# Fitting a minibinder to a Moraxella PIN-domain protein

The surface this binder covers is built mostly from helices, with a few loop residues at its borders. It mixes nonpolar side chains with charged and polar ones, so a partner has both shape and hydrogen bonding to satisfy. It belongs to a predicted nucleic-acid-binding protein from Moraxella that contains a PIN domain.

Target sequence: MSDKAFIDTNILVYTVDGRFAQKRQIALDLIAGLQANHQLVISTQVLQEFYNVTTHKLKLDPVDMQGMVAKFSQLPTVLTDVSLIEQGIRVSIHHKLRLWDALMIVAGVRADCKIMYSEDLTHGQIIQGIRILNPFKEN

Starting minibinder, 92 residues: SEEIEREARALAAEVRDLADEALNLMDEIVARDPSSRREIERLAEAVAIQQALVLISGMIDPGSEEFKRDARRIKAALRRLVRELRGRLGLN

Predicted structure:
């Protein structure tokens, strides 16, 4: 059985970012491949950050982005609760990670992910048993 | 069924191909006329959103009439856009 993989926010952001056509296509292909194999996981934090980044930093239309959030929310989504926040804070302190990154790692752990696809975290490192892979790097 | 999923992937691929052509033509327009950059960037963002909507909708619900209707509508709109962009470059 294929390992579950958590998708970082900026990978979803690339799916709607016309300025980076190659990264957009890589992100779309990655998501489609993972979903076809039932490997794809996100979290409510990813949805929140996607909406915030696309509407505030990219200035994309809020109604269009509302529609995208509605579609992404049909994917397997880890819900944020107090227990996840508390564990994320502990991971943030222990691994010297930004809180937001630690929260995504803990969401991945809760969903039993072995991989996290992220552009911003160091490619190849292992955090809490999850291997970080940058889908935009050459192997 | 497998036939429904295959049809959805084919329709999404047609949208992808048209979107890619439009984006390539837009790059050429900006190269020839840098003053068009803001206009073209806005169009490119719209194309990216429409392609993403089609691909993700077909992935989630390939048999839905909403997906098919939206995908065919977006395909037709992209065809018109490609024709317009080619016209701006003298490519017809």
């Amino acid at each position: 059985m294929s390992d579950k993989a958590f998708i970082d926010t900026n990978i979803l952001v690339y799916t709607v970012d016309g300025r980076f056509a190659q990264k957009r296509q890589i992100a779309l292909d990655l998501i489609a491949g993972l979903q076809a194999n039932h490997q794809l996981v996100i979290s409510t934090q990813v949805l929140q950050e996607f909406y915030n980044v696309t509407t505030h930093k990219l200035k994309l239309d809020p109604v269009d982005m509302q529609g995208m959030v509605a579609k992404f929310s049909q994917l397997p989504t880890v819900l944020t609760d107090v227990s996840l926040i508390e564990q994320g804070i502990r991971v943030s302190i222990h691994h010297k990670l930004r809180l937001w990154d630690a929260l995504m790692i803990v969401a991945g752990v809760r969903a039993d992910c072995k991989i996290m696809y992220s552009e911003d975290l160091t490619h190849g490192q292992i955090i809490q048993g999850i291997r970080i892979l940058n889908p935009f790097k050459e192997n | 069924s497998e036939e429904i999923e295959r049809e959805a992937r084919a329709l999404a691929a047609e949208v992808r191909d048209l979107a890619d052509e439009a984006l390539n033509l837009m790059d050429e327009i900006v190269a020839r006329d840098p003053s068009s950059r803001r206009e073209i960037e806005r169009l490119a963002e719209a194309v990216a959103i429409q392609q993403a909507l089609v691909l993700i909708s077909g992935m989630i619900d390939p048999g839905s009439e909403e997906f098919k209707r939206d995908a065919r509508r977006i395909k037709a709109a992209l065809r018109r856009l490609v024709r317009e962009l080619r016209g701006r470059l003298g490519l017809n």

All structures and changes in binding described here come from computation, with none measured in the laboratory.

The binder's second helix supplies most of the starting interface, running from E45 against target L60 to M59 and I60 against target Q35 and Q74. From the first helix, binder R16 forms a salt bridge with target D29. Each variant makes one or more swaps in the incumbent, the best design so far, and is compared with it. Swaps always refer to binder residues.

## The polar rim and the middle of the second helix

D20A scores level with the starting design, which remains the incumbent. The aspartate, on the first helix, only grazes target R24 and Q25, and alanine makes no lasting contact. In this setting the carboxylate appears to contribute little, despite the positive charge nearby.

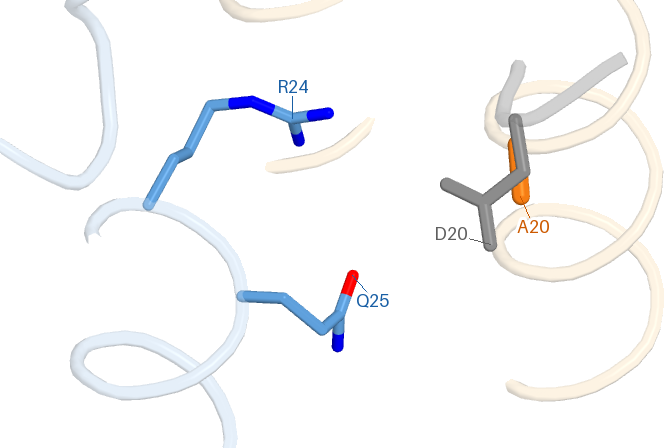
D20A beside target R24 and Q25, with the old side chain gray, the new one orange and target residues blue, as in all close-ups. Here and below, any dashes link polar atoms that lie close in one sampled model; the discussion ignores those that don't recur across predictions.

E45D/A52L scores below the incumbent. Before the swaps, binder E45 rests on target L60 and binder A52 on target T15; afterward, the model cannot place the binder reliably. Leucine may crowd the interface, or the shorter aspartate may lose its reach, but the pair does not separate these possibilities.

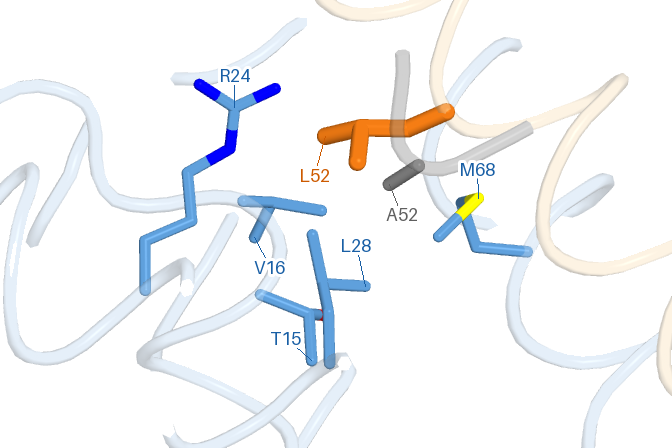
The A52L swap among target T15, V16, R24, L28 and M68.

L55I brings a large predicted gain and becomes the incumbent. Both side chains lie against target L28, while binder M59, a turn farther along the second helix, picks up target L75. Isoleucine branches closer to the backbone and may seat the helix differently, although so small a change in contacts does not explain the size of the gain.

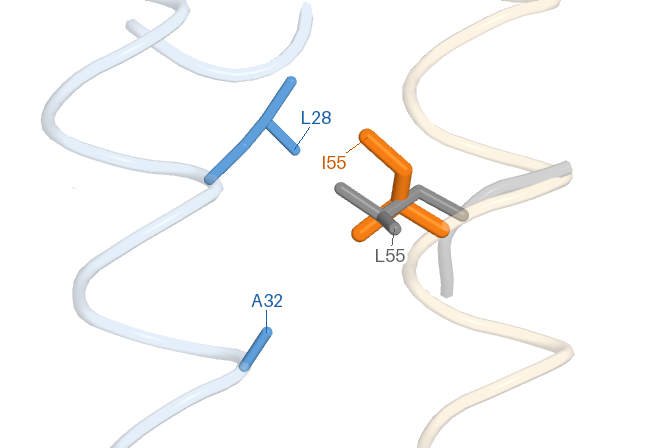
L55I next to target L28 and A32.

## Around target R24, Q25 and D29

R16H is predicted to weaken binding, so arginine stays. Histidine forms a hydrogen bond to target Q25 but gives up the salt bridge with target D29, and binder Q51 loses its own bond to Q25. Shorter and usually neutral, histidine is probably a poor substitute for a long, positive side chain facing an acid.

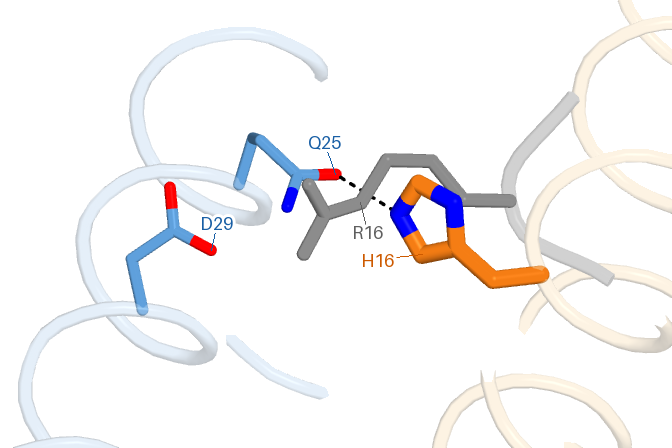
R16H with target Q25 and D29.

Q51I is far inferior by the score. The glutamine, in the middle of the second helix, hydrogen-bonds to target R24 and Q25 and leans on target L28. Isoleucine merely brushes R24. A side chain with no donor or acceptor plausibly leaves these polar groups short of a partner.

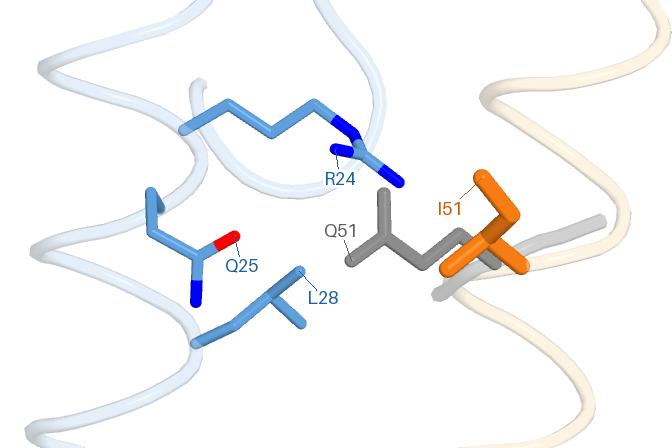
Q51I facing target R24, Q25 and L28.

Q51S scores above the incumbent and is carried forward with L55I. Serine retains the hydrogen bond to target R24 while letting go of Q25 and L28. Around it, binder D20 gains a salt bridge with R24, the backbone of binder A48 bonds to the same arginine, and binder L23 meets target A21.

Some contacts fade, including that of binder A52 with target T15. Taken together, the swaps at position 51 suggest that a small polar group serves R24 while leaving room for neighbors to approach.

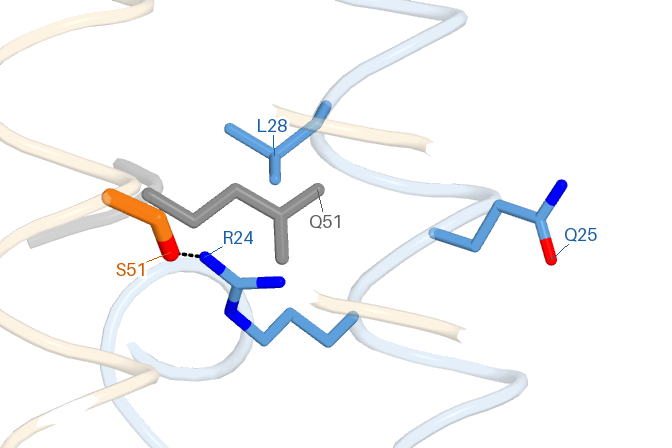
Q51S facing target R24, Q25 and L28.

## The edges of the site

With I60Q, the design is less likely to bind, by the model. At this end of the second helix, both residues contact target K71 and Q74, and glutamine adds a hydrogen bond to the backbone of K71. That bond may not repay the cost of taking an amide out of water and giving up a nonpolar side chain.

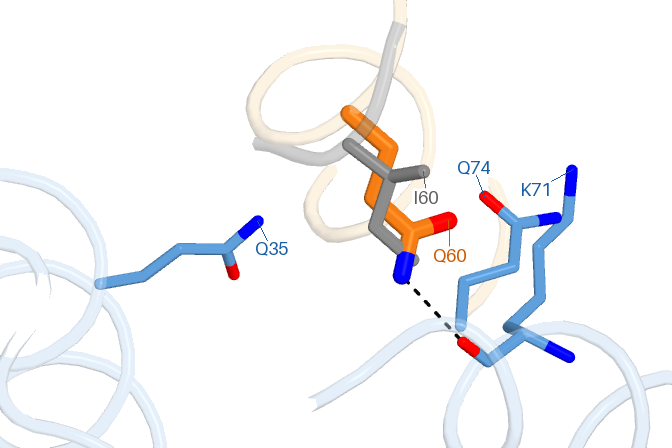
I60Q near target Q35, K71 and Q74.

R16K/V47S gives a predicted loss. Lysine preserves the salt bridge with target D29 but lacks arginine's close packing against it. Serine drops the faint contact that binder V47 has with target R24, and binder M59 parts from target Q35. Either swap could be responsible; keeping the charge pair is not enough to hold this variant level.

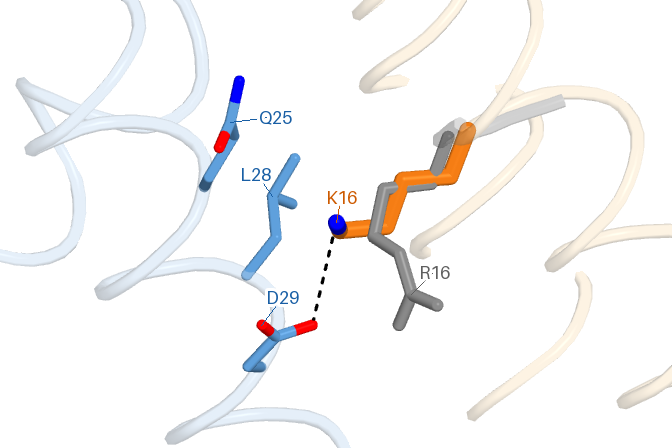
The R16K swap beside target Q25, L28 and D29.

L23S is inferior by the score and is set aside. Leucine extends from the first helix to cover target A21 and R24, whereas serine scarcely reaches A21. The salt bridge between binder D20 and target R24 also disappears. Leucine probably provides nonpolar cover while helping to hold the arginine in place.

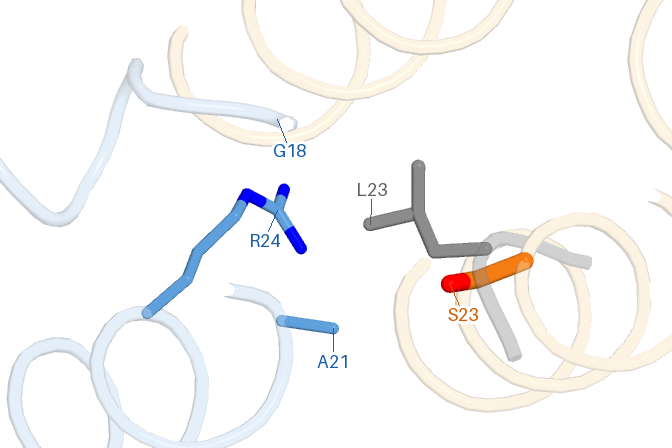
L23S alongside target G18, A21 and R24.

## The second helix, from target T15 to Q35

A52W scores far below the incumbent. The alanine sits in light contact with target T15, V16, R24 and M68, and with tryptophan the model finds no dependable bound arrangement. Light contact need not mean spare room: the methyl group seems to occupy a spot too tight for a large ring system.

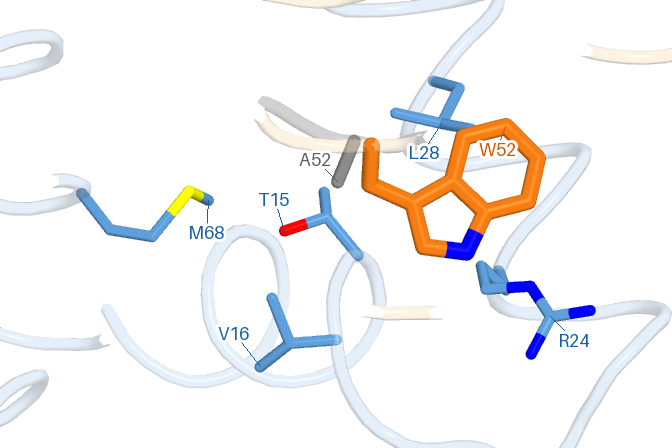
A52W amid target T15, V16, R24, L28 and M68.

For A52Y/L53N, the predicted loss is large. Tyrosine enters the same confined spot, while asparagine replaces a leucine that lies against target M68. The binder's placement becomes uncertain, so no new contacts can be trusted. Crowding would agree with the tryptophan result, but the loss of nonpolar surface at position 53 may also matter.

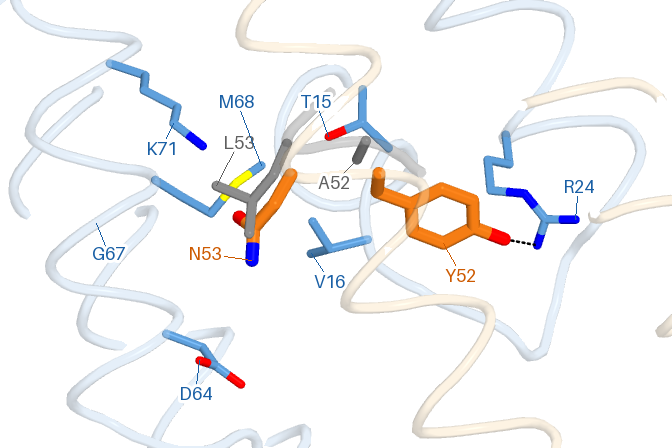
A52Y/L53N with target T15, V16, R24, D64, G67, M68 and K71.

M59S leaves predicted binding about unchanged, and the incumbent keeps methionine. Serine still meets target A32 and Q35 but no longer reaches I31. Elsewhere, binder I49 shifts from target L60 toward V16 and M68, and binder L23 leaves target A21. These changes may offset one another, or methionine's extra reach may simply be worth little.

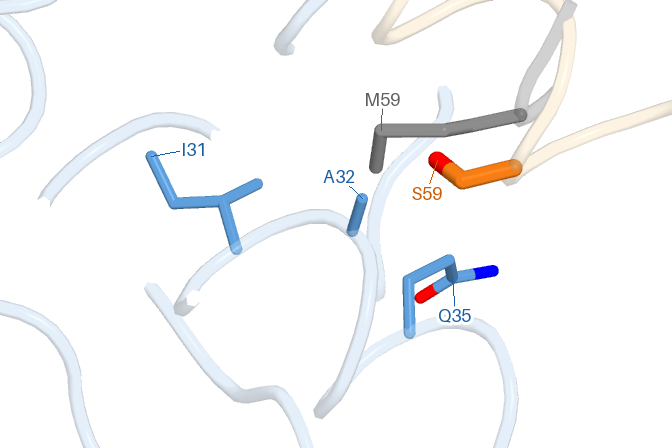
M59S against target I31, A32 and Q35.

A48S/A52V makes the design much less likely to bind, by the model. Position 48 stays on target V16 but loses both its packing and its backbone hydrogen bond with target R24. Valine presses on target T15 and M68, while binder I55 comes away from target L28. Even modest added bulk may push the helix outward, though neither swap is tested alone.

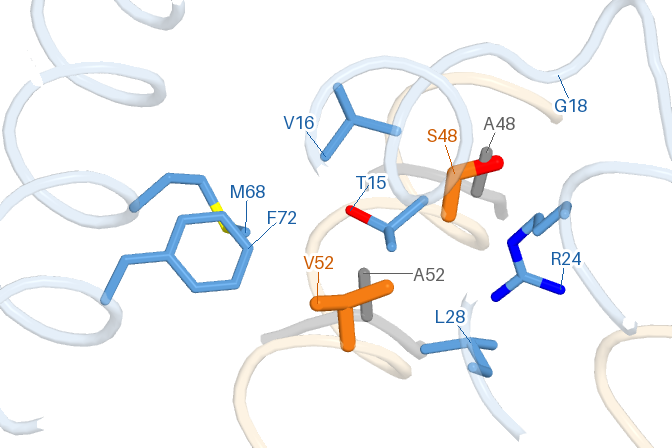
A48S/A52V among target T15, V16, G18, R24, L28, M68 and F72.

A19L/A48K is predicted to weaken binding sharply. Position 19, on the first helix, only skims target R24 with either side chain. Lysine at 48 abandons target V16 and R24 for the loop residue G18, bonding to its backbone, and binder S51 and S57 lose their hydrogen bonds to target R24 and K71, respectively. Disruption around R24 is a plausible cause, but the blame cannot be assigned to one swap.

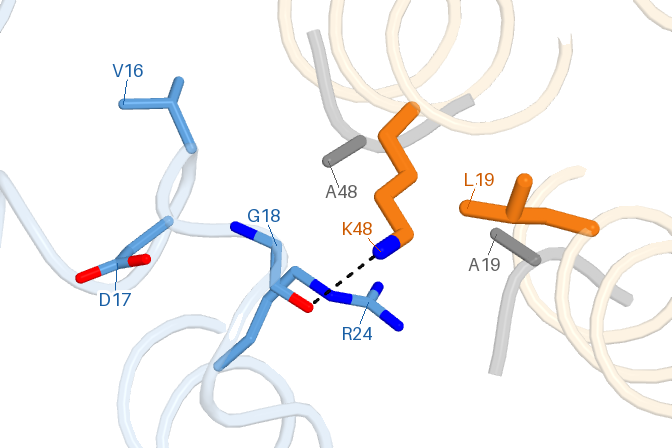
A19L/A48K near target V16, D17, G18 and R24.

## The patches at target A21 and Q74

D20M/L23K scores below the incumbent. Methionine lies along target A21 and Q25, giving up the aspartate's salt bridge with target R24. Lysine keeps the leucine's contact with A21 but loses R24. Removing a negative charge and adding a positive one beside an arginine may be unfavorable, although the separate effects are unknown.

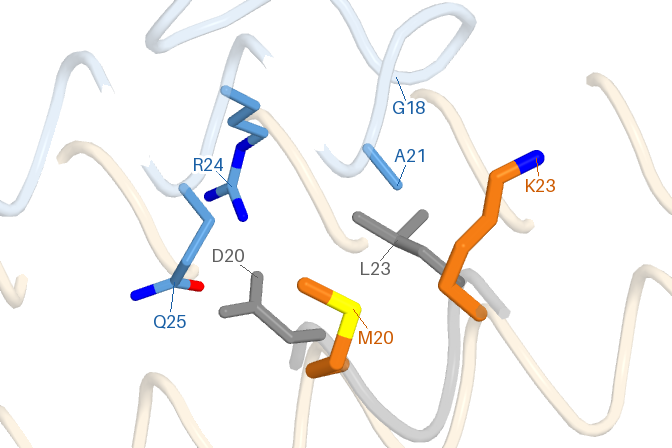
D20M/L23K beside target G18, A21, R24 and Q25.

D20L/I60L is superior by the score, and both swaps join the incumbent. Binder L20 trades the salt bridge with target R24 for packing across target A21 and Q25. Nearby, binder R16 gains target Q25 and L28, and binder D17 hydrogen-bonds to Q25.

Across the site, the binder's new L60 keeps target K71 and Q74 and adds L75. Better nonpolar fit at either location could account for the predicted gain, so the credit belongs to the pair.

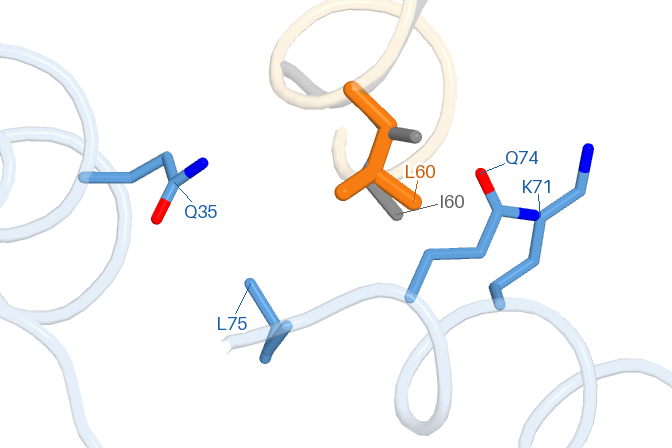
The I60L swap with target Q35, K71, Q74 and L75.

L23V produces a large predicted loss. In the incumbent, leucine spans target G18, A21 and R24, while the shorter valine manages only a glancing contact with A21. Binder R16 also loses its packing against target L28 and D29, and binder D17 its bond to target Q25. Reach at position 23 seems to affect how the whole first helix sits.

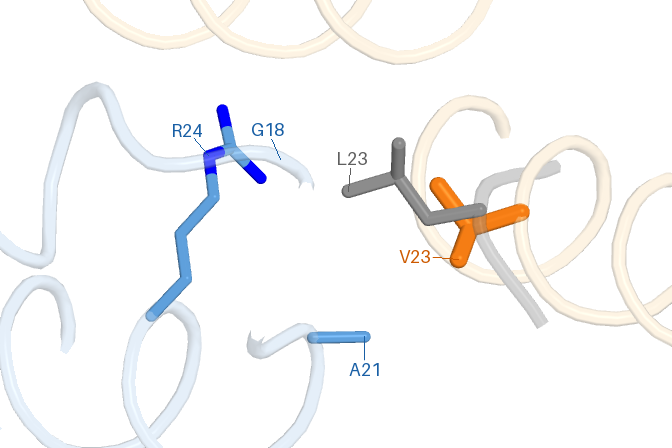
L23V next to target G18, A21 and R24.

L23Y scores far below the incumbent, so leucine stays. Tyrosine contacts the same target residues, G18, A21 and R24, yet binder R16 and D17 suffer the same losses as with valine. The local contacts do not explain the result. Perhaps the rigid ring fits only by displacing the helix, which would make shape as important here as reach.

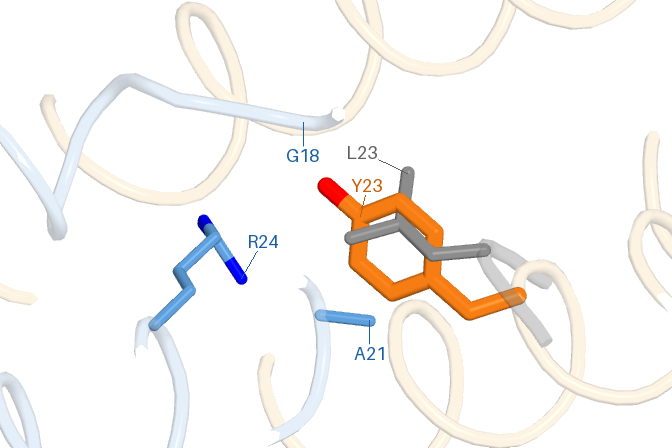
L23Y next to target G18, A21 and R24.

## The whole interface

The best design overall carries D20L/Q51S/L55I/I60L. It scores far above the start, and its interface is modelled with confidence.

Final sequence: SEEIEREARALAAEVRDLALEALNLMDEIVARDPSSRREIERLAEAVAIQSALVIISGMLDPGSEEFKRDARRIKAALRRLVRELRGRLGLN

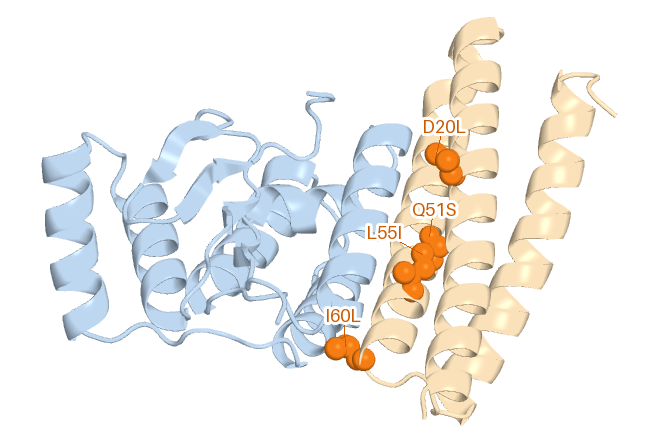
The final complex, with the target pale blue, the binder pale orange and side chains that differ from the start shown as orange spheres.

The predictions favor a second helix with small residues where it passes target T15, V16 and R24. That means alanine at binder positions 48 and 52, and serine at 51, whose hydrogen bond to R24 complements the one from the backbone of 48. Farther along, they favor aliphatic side chains of particular shapes: isoleucine at 55 against target L28, and a nonpolar residue at 60 against target K71 and Q74. Binder L53 covers target M68, though its contribution is never isolated, and position 59 accepts either methionine or serine.

On the first helix, the model prefers arginine at 16, opposite target D29, and leucine at 23, across target G18, A21 and R24. Leucine at 20 is favored in combination with leucine at 60.

The changes to avoid, by these predictions, are added bulk around binder positions 48 and 52, loss of hydrogen bonding at 51, histidine at 16, glutamine at 60, and a shorter or aromatic side chain at 23. A new hydrogen bond alone is a poor guide on this target, since several variants gain one and still score below the incumbent.